# A nanobody on the aromatic face of a cold-shock domain

## The site and its chemical problem

This site asks a binder to do two things at once. Its middle is greasy and aromatic (W14, F21, F23, F34, with H36 alongside), while its rim is charged and polar: K13, K19, R64 and K66 are basic, D17, E59 and D61 acidic. A binder must cover the rings without stranding the charges. The target is a CSD (cold-shock) domain-containing protein from the malvids, a fold well known for binding nucleic acids. The binder is a nanobody, numbered sequentially along the chain shown.

Everything here is computed: the structures and the effects of edits are predictions, and no binding measurement stands behind them.

Target sequence: MSDSGDRVTGKVKWFTDQKGFGFITPDDGGEGVFIHQSSIRSDGFRSLGEGEEVEFIIESDGSRTKAANVTGPNGNPIQRTSR

Starting nanobody: QVQLVESGGGLVQAGDSLRLSCAASGRTDGSYMDGWFRQALGKEREFVAVINWDGDKTYYTDSVKGRFTISRDNAKNTVYLQMNSLKPEDTAVYYCARDDGSSKDAYSVEDVFDYWGQGTQVTVSS

Folding the sequences together gives this model.
Amino acid sequence: MSDSGDRVTGKVKWFTDQKGFGFITPDDGGEGVFIHQSSIRSDGFRSLGEGEEVEFIIESDGSRTKAANVTGPNGNPIQRTSR
Amino acid sequence: QVQLVESGGGLVQAGDSLRLSCAASGRTDGSYMDGWFRQALGKEREFVAVINWDGDKTYYTDSVKGRFTISRDNAKNTVYLQMNSLKPEDTAVYYCARDDGSSKDAYSVEDVFDYWGQGTQVTVSS
């Protein structure tokens, strides 16, 4: 599996806590990126809010892509203390 | 325990519209994510659209945004894909899919889905 190396900024289109996934829209207008809760770096719950600004890495295994290492702005962990 | 049956495919001309239907049967007592995928000859199956149970969370692959609309009628346990402004590049077998309600690790959106239909062919001639 390869990383692109550079962190990308984007905004959460939506995320469902019940299913643990969602989509992020990159700020640069690129293709939307699938995000699973296992890739969220968080001080609490691994969840995201609609419209939330995030930074992430796009991981690819050649045919599949996802967001990885998802944080808030400036690399800060996502701040979630309740659901 | 869930069966999904797609219908509404066919041969159309570029610029035409089609509406695909996905009838779900079997276990129907949950709130499910549903999606549409497609596979063109010689290519890997690709994501088209996803919708949540309430219908207020949708996402589309970039090549169909603005042309395709996913929707659902929960009373009929049916998911739809309205395809407008069809292009020859949309030619594919279209599959609907449904999750089984569980949360699990997923590498891509298709890993979310556990039940798959057998597909319906859409062919768009130029």

## CDR2 and CDR3 across the rings and the rim

The first design carries K57Y + Y107W. In the start, K57 of CDR2 packs on the target's W14. Y107 of CDR3 packs on D61, R64 and K66, and its side chain hydrogen-bonds to the backbone of D61. The design scores far below the start, which remains the running best. The model settles on no reliable pose, so there are no new contacts to read. Tryptophan lacks tyrosine's hydroxyl, which may matter at D61, but the two edits are not separated.

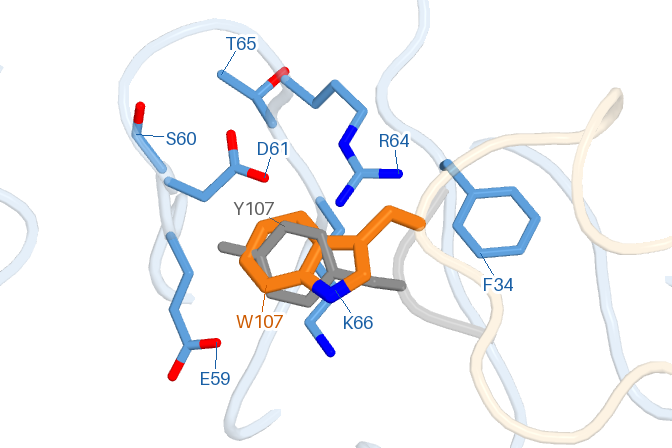
Y107W, with target residues D61, R64 and K66 among those drawn; the old side chain is gray, the new one orange and the target blue. Each close-up shows one of several predicted models, with close polar atoms joined by dashes; the text counts only contacts that most of the models share.

The next design, again built on the start, pairs A106L + V109T, both in CDR3. A106 packs on F34 and H36, V109 on F23 and F34. It is a poorer predicted binder, and neither edit is kept. L106 touches the same two residues as alanine did, while T109 keeps F23 and loses F34. A plausible reason is that a more polar side chain suits these rings less well than valine.

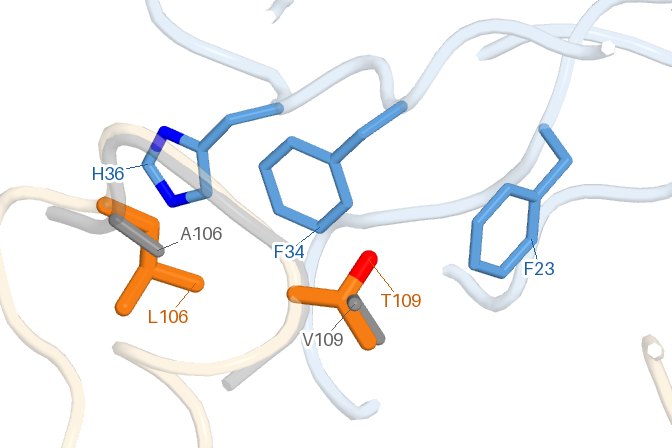
A106L and V109T beside target residues F23, F34 and H36.

Four edits come together next: K57L + S103A + S108I + D111S. K57 packs on W14, S103 hydrogen-bonds to Q37, S108 packs on R64, and D111 forms a salt bridge with R64. The combination is predicted to bind far worse, and the start stays in place. Again no dependable pose emerges. Losing the negative charge opposite R64 is a likely contributor, though nothing here isolates it.

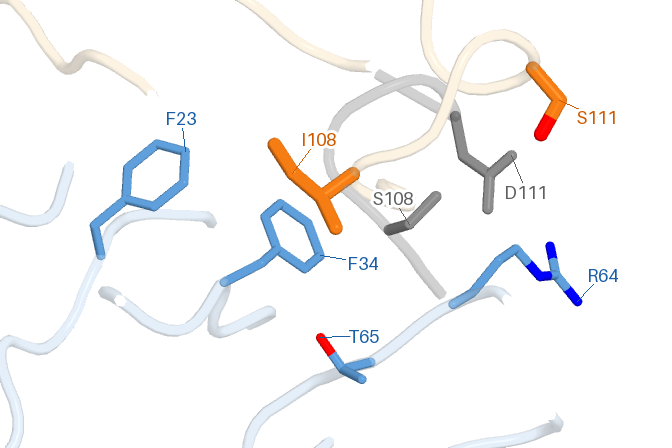
S108I and D111S laid onto the earlier design's pose, near target residues F23, F34, R64 and T65.

## The aromatic floor and the K19 side

M33F + V109I changes one residue in CDR1 and one in CDR3. M33 packs on W14, K19 and F21; V109 lies on F23 and F34. This design scores above the start and becomes the new running best, carrying both edits forward. I109 now reaches F21 as well as F23 and F34, and F33 packs on T16, Q18, K19 and F21. The binder's F47 gains W14 and F23, while K57 loses W14. The larger greasy side chains probably cover the rings more fully, but the share of each edit is unknown.

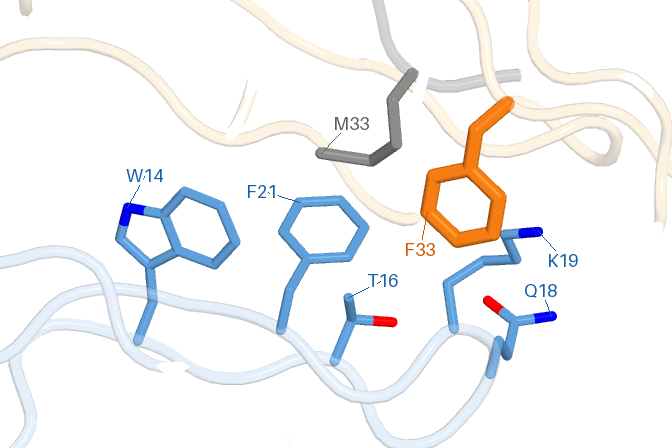
M33F with target residues W14, T16, Q18, K19 and F21.

On that background comes Y107W + S108P. Y107 packs on D61, R64 and K66, and S108 on R64. The result is a large predicted loss, so F33 and I109 stay with Y107 and S108. W107 touches F34, R64, T65 and K66 but no longer D61; P108 still packs on R64. The pose also shifts, and N52 loses its hydrogen bond to Q18. These contacts alone do not explain so large a drop.

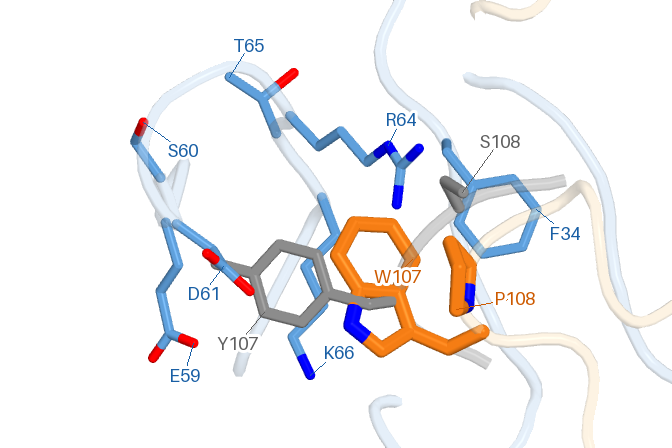
Y107W and S108P against target residues F34, D61, R64, T65 and K66, among others.

G101R + S102H + A106K + Y107E puts four edits into CDR3. G101 only grazes K19, S102 makes a backbone hydrogen bond to K19, A106 packs on F34 and H36, and Y107 covers D61, R64 and K66. It is a poorer predicted binder than the running best, which is unchanged. E107 gains a salt bridge with K66 but gives up its packing on D61 and R64. H102 loses the backbone bond, while K106 keeps its packing and adds a backbone bond to H36. One charge pair may not repay the lost aromatic surface.

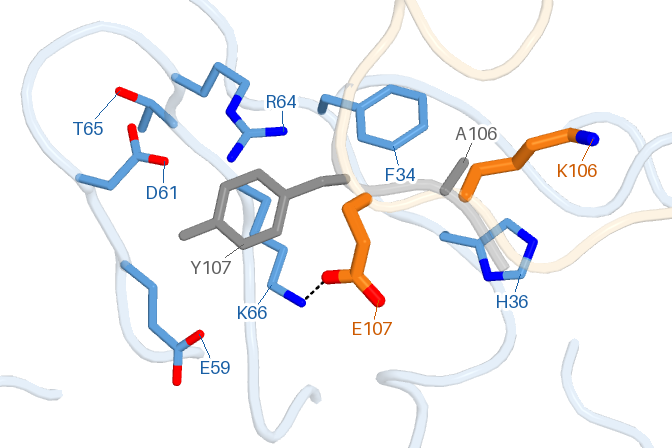
Y107E and A106K near target residues F34, H36, D61, R64 and K66, among others.

S102Y + I109V tests the same loop. S102 offers its backbone to K19, and I109 packs on F21, F23 and F34. The design is predicted to bind worse, and both edits are dropped. Y102 makes only slight contact with K19, without the backbone bond, and V109 no longer reaches F21. Valine's smaller size probably leaves some of the greasy surface uncovered, although the pose moves too.

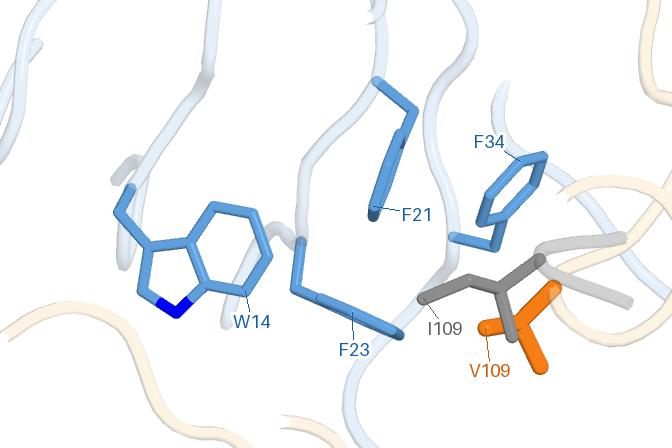
I109V with target residues W14, F21, F23 and F34.

## The R64 edge and the strand beside it

T58W + S108W adds two large aromatic residues. T58 in CDR2 has no steady contact with the target in the running best; S108 packs on R64. Here the prediction shows a gain, and this design becomes the running best with both tryptophans. W108 spreads over S60, D61, R64, T65 and K66. W58 makes backbone hydrogen bonds to K13 and W14, so that contact does not come from its ring. The broader cover at position 108 is a reasonable explanation, though the edits came as a pair and the pose shifts.

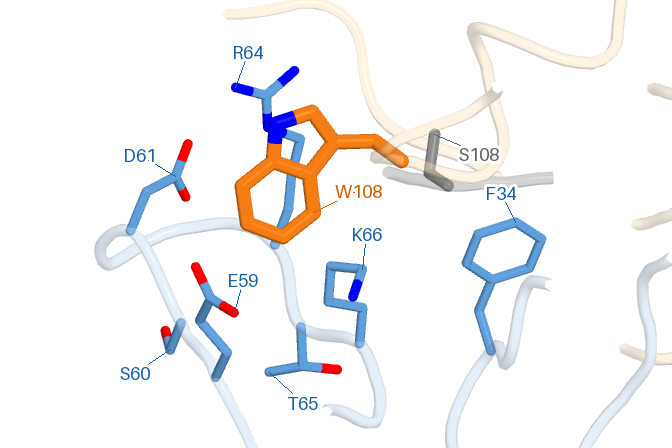
S108W across target residues S60, D61, R64, T65 and K66, among others.

V50N + Y59F + D99A + W108F follows. V50 packs on F23. Y59 packs on K13 and F23 and hydrogen-bonds to the backbone of the target's G32. D99 forms a salt bridge with K19, and W108 covers the R64 edge. Predicted binding falls far below the running best, which does not change. No trustworthy pose remains. Removing the acid that pairs with K19 is a likely cost, but four simultaneous edits prevent a firm assignment.

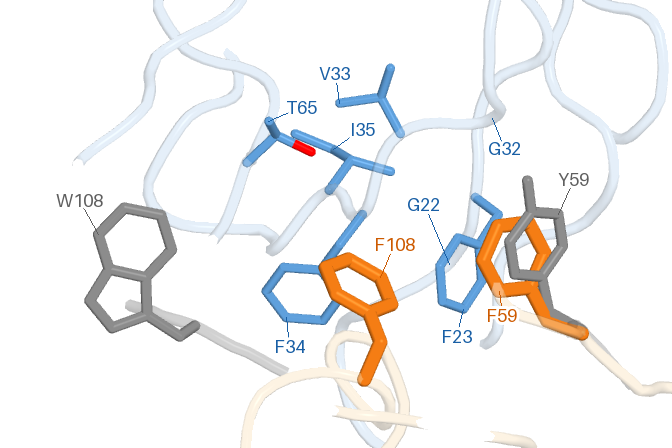
W108F and Y59F laid onto the earlier design's pose, near target residues F23, G32, F34 and T65, among others.

F33H + W108N makes two aromatic positions more polar. F33 packs on W14, T16, K19 and F21; W108 runs from S60 to K66. The design scores far below the running best, so F33 and W108 stay. H33 loses W14 but keeps the other three contacts, and N108 retains only R64. A small, polar asparagine cannot replace the indole's broad surface, which probably accounts for part of the loss.

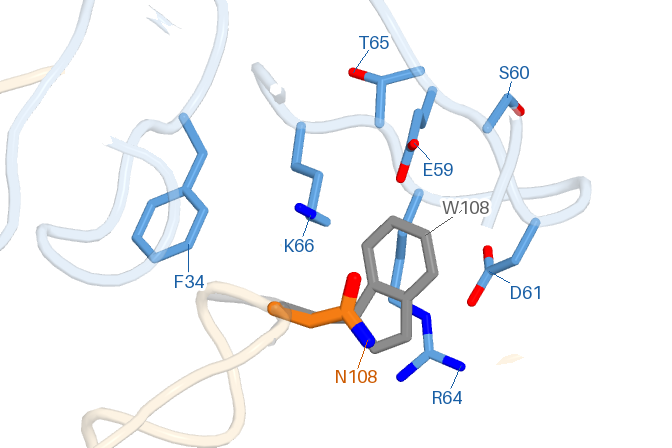
W108N beside target residues S60, D61, R64, T65 and K66, among others.

K57R + V112F enlarges two side chains. K57 packs on W14, and V112 of CDR3 packs on F21 and F34. The outcome is a predicted loss, and neither edit is adopted. Yet R57 keeps W14 and gains a salt bridge with the target's E50, while F112 touches K19, F21, F34 and H36. Against that, A106 loses H36 and Y107 loses E59. Phenylalanine's extra bulk may disturb these neighbors, but the contacts do not settle the matter.

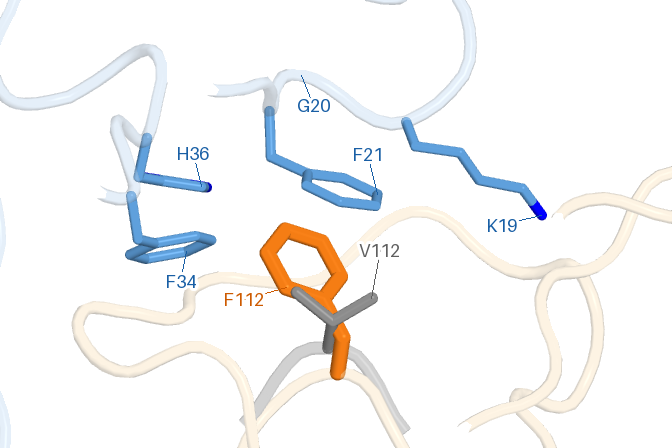
V112F with target residues K19, F21, F34 and H36, among others.

W108S + I109V restores the starting design's residues at two positions. W108 covers S60, D61, R64, T65 and K66, and I109 sits on F21, F23 and F34. This is a poorer predicted binder, leaving W108 and I109 in the running best. S108 keeps only R64, and V109 loses F21. Both replacements are smaller, which fits the reduced cover, though neither is tested alone.

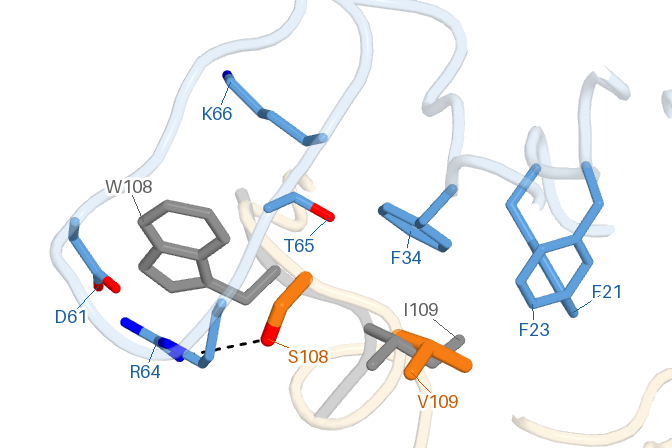
W108S and I109V near target residues F21, F23, F34, R64 and K66, among others.

T28D + W58T + K104D + W108S spans all three loops. T28 has no steady contact, W58 makes backbone bonds to K13 and W14, K104 makes one to H36, and W108 covers the R64 edge. The prediction drops far below the running best, and all four edits are set aside. D28 and T58 have no steady contact, D104 only skims H36, and S108 lightly touches F34 and R64. The shrunken surface at 108 may contribute, alongside the lost backbone bonds.

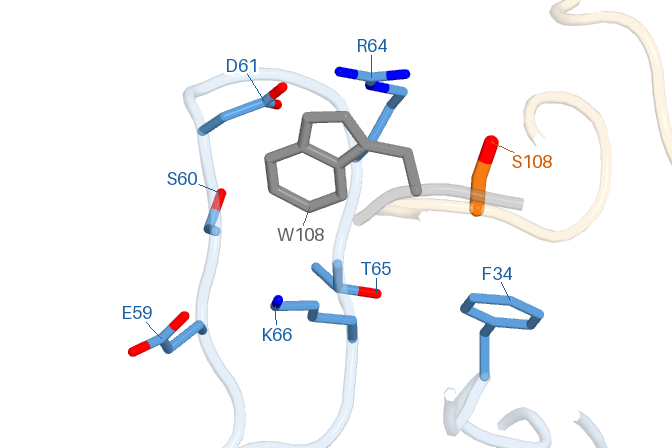
W108S with target residues F34, D61, R64, T65 and K66, among others.

## The T16–K19 loop and CDR1

G30N + F33Y + S102I + W108S touches CDR1 and CDR3. G30 makes no steady contact. F33 packs on W14, T16, K19 and F21; S102 makes a backbone hydrogen bond to K19; W108 covers the rim from S60 to K66. This combination is a better predicted binder and becomes the running best with all four edits. Y33 packs on T16, Q18, K19 and F21, and its side chain hydrogen-bonds to the backbone of Q18. I102 keeps the backbone bond, N30 still has no steady contact, and S108 barely meets F34 and R64. Tyrosine's mix of ring and hydroxyl suits this partly polar loop, a likely but unisolated benefit. The pose shifts, and Y32 now packs on Q18 and K19.

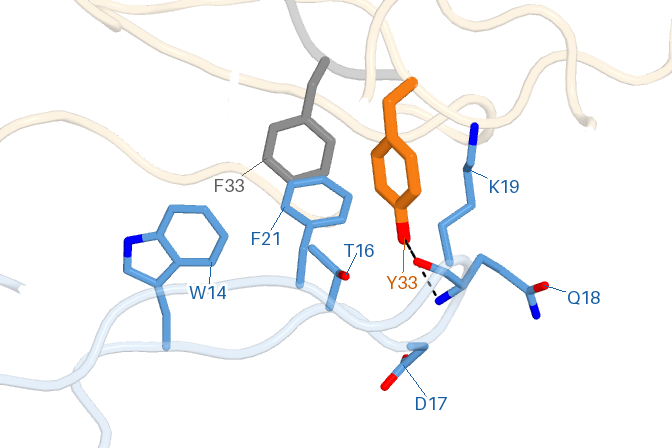
F33Y with target residues W14, T16, D17, Q18, K19 and F21.

Y33F + K104D + Y107S + D111E starts from there. Y33 has the contacts just described. K104 makes a backbone bond to H36 despite lying near the like-charged K19. Y107 packs on D61, R64, T65 and K66 and bonds to the backbone of D61, while D111 pairs with R64. Predicted binding is far worse, and the running best is retained. F33 loses the bond to Q18, and S107 touches only K66. D104 keeps its backbone bond and E111 its salt bridge. Serine's lack of an aromatic surface is one probable cause.

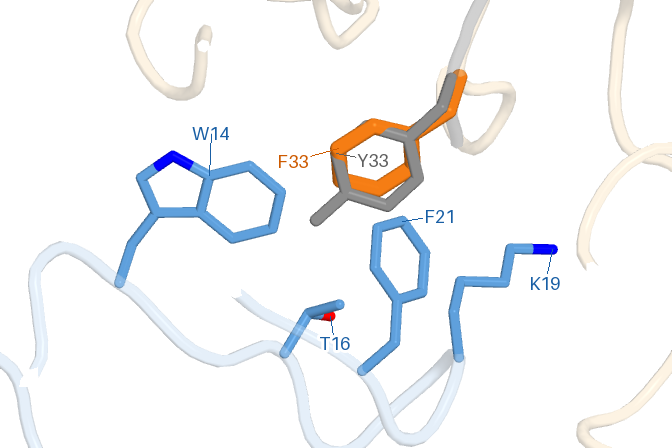
Y33F, with the old binder laid onto the new pose, near target residues W14, T16, K19 and F21.

Y32L + Y33N + K104S + Y107K replaces three tyrosines and a lysine. Y32 packs on Q18 and K19; Y33, K104 and Y107 hold the contacts given above. The design scores far below the running best, and none of its edits is carried forward. L32 just brushes K19, N33 keeps only F21, S104 lightly touches H36, and K107 skims F34, T65 and K66. Losing three aromatic rings probably strips away much of the cover, and K107 also brings a positive charge near K66.

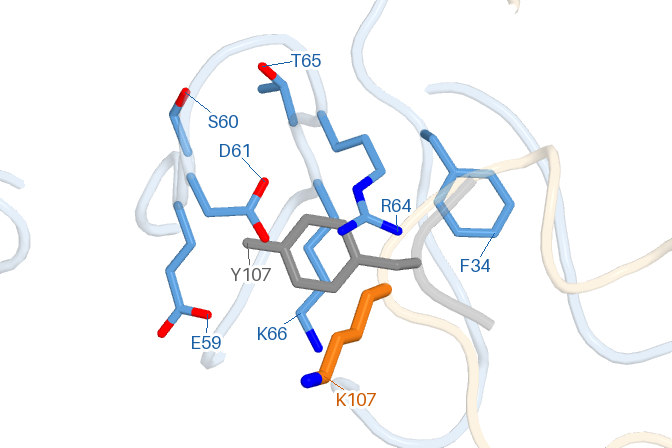
Y107K with target residues F34, D61, R64, T65 and K66, among others.

## The whole interface

The overall best is therefore the design with Y33 and I102. Relative to the start it carries G30N + M33Y + T58W + S102I + V109I, with serine at 108 as at the outset. It is predicted to bind far better than the start, with a confident modelled interface.

Final nanobody: QVQLVESGGGLVQAGDSLRLSCAASGRTDNSYYDGWFRQALGKEREFVAVINWDGDKWYYTDSVKGRFTISRDNAKNTVYLQMNSLKPEDTAVYYCARDDGISKDAYSIEDVFDYWGQGTQVTVSS

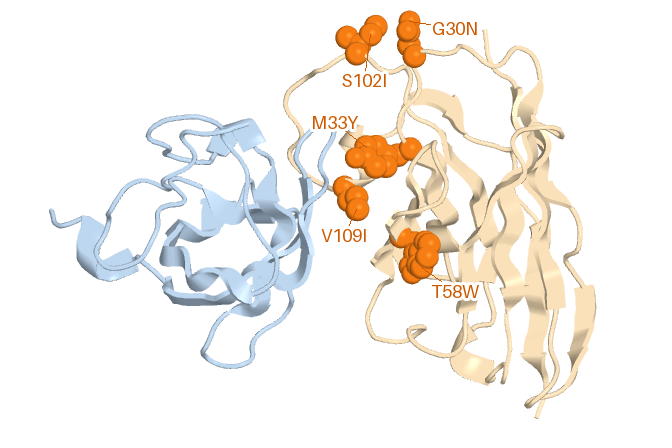
The whole final complex, with the target pale blue, the binder pale orange and the side chains that differ from the start as orange spheres.

## What this target wants from a binder

The predictions favor an aromatic residue at 33, facing T16, Q18, K19 and F21. Tyrosine appears in the best design, and the designs with histidine or asparagine there fall far behind. At 109 they favor a greasy side chain that fills the space over F21, F23 and F34: isoleucine appears in the gains, valine and threonine in losses.

Tyrosine at 107 is the steadiest choice beside D61, R64 and K66. Designs with tryptophan, glutamate, serine or lysine there all do worse, always with other edits present. Acids also suit the basic rim: D99 pairs with K19, and D111 with R64. Keeping a charge pair is not sufficient, however, since the design with E111 still does far worse.

Position 108 is open. Tryptophan covers more of the rim, yet serine returns in the best design, so its value seems to depend on the rest of the interface. K104 is best kept for now, although its nearness to K19 looks unfavorable and the contacts do not explain its value. The main things to avoid are small or polar replacements over the rings, loss of the acids facing K19 and R64, and the assumption that more contacts always mean stronger predicted binding. Most edits came in groups, so these preferences are best tested one position at a time.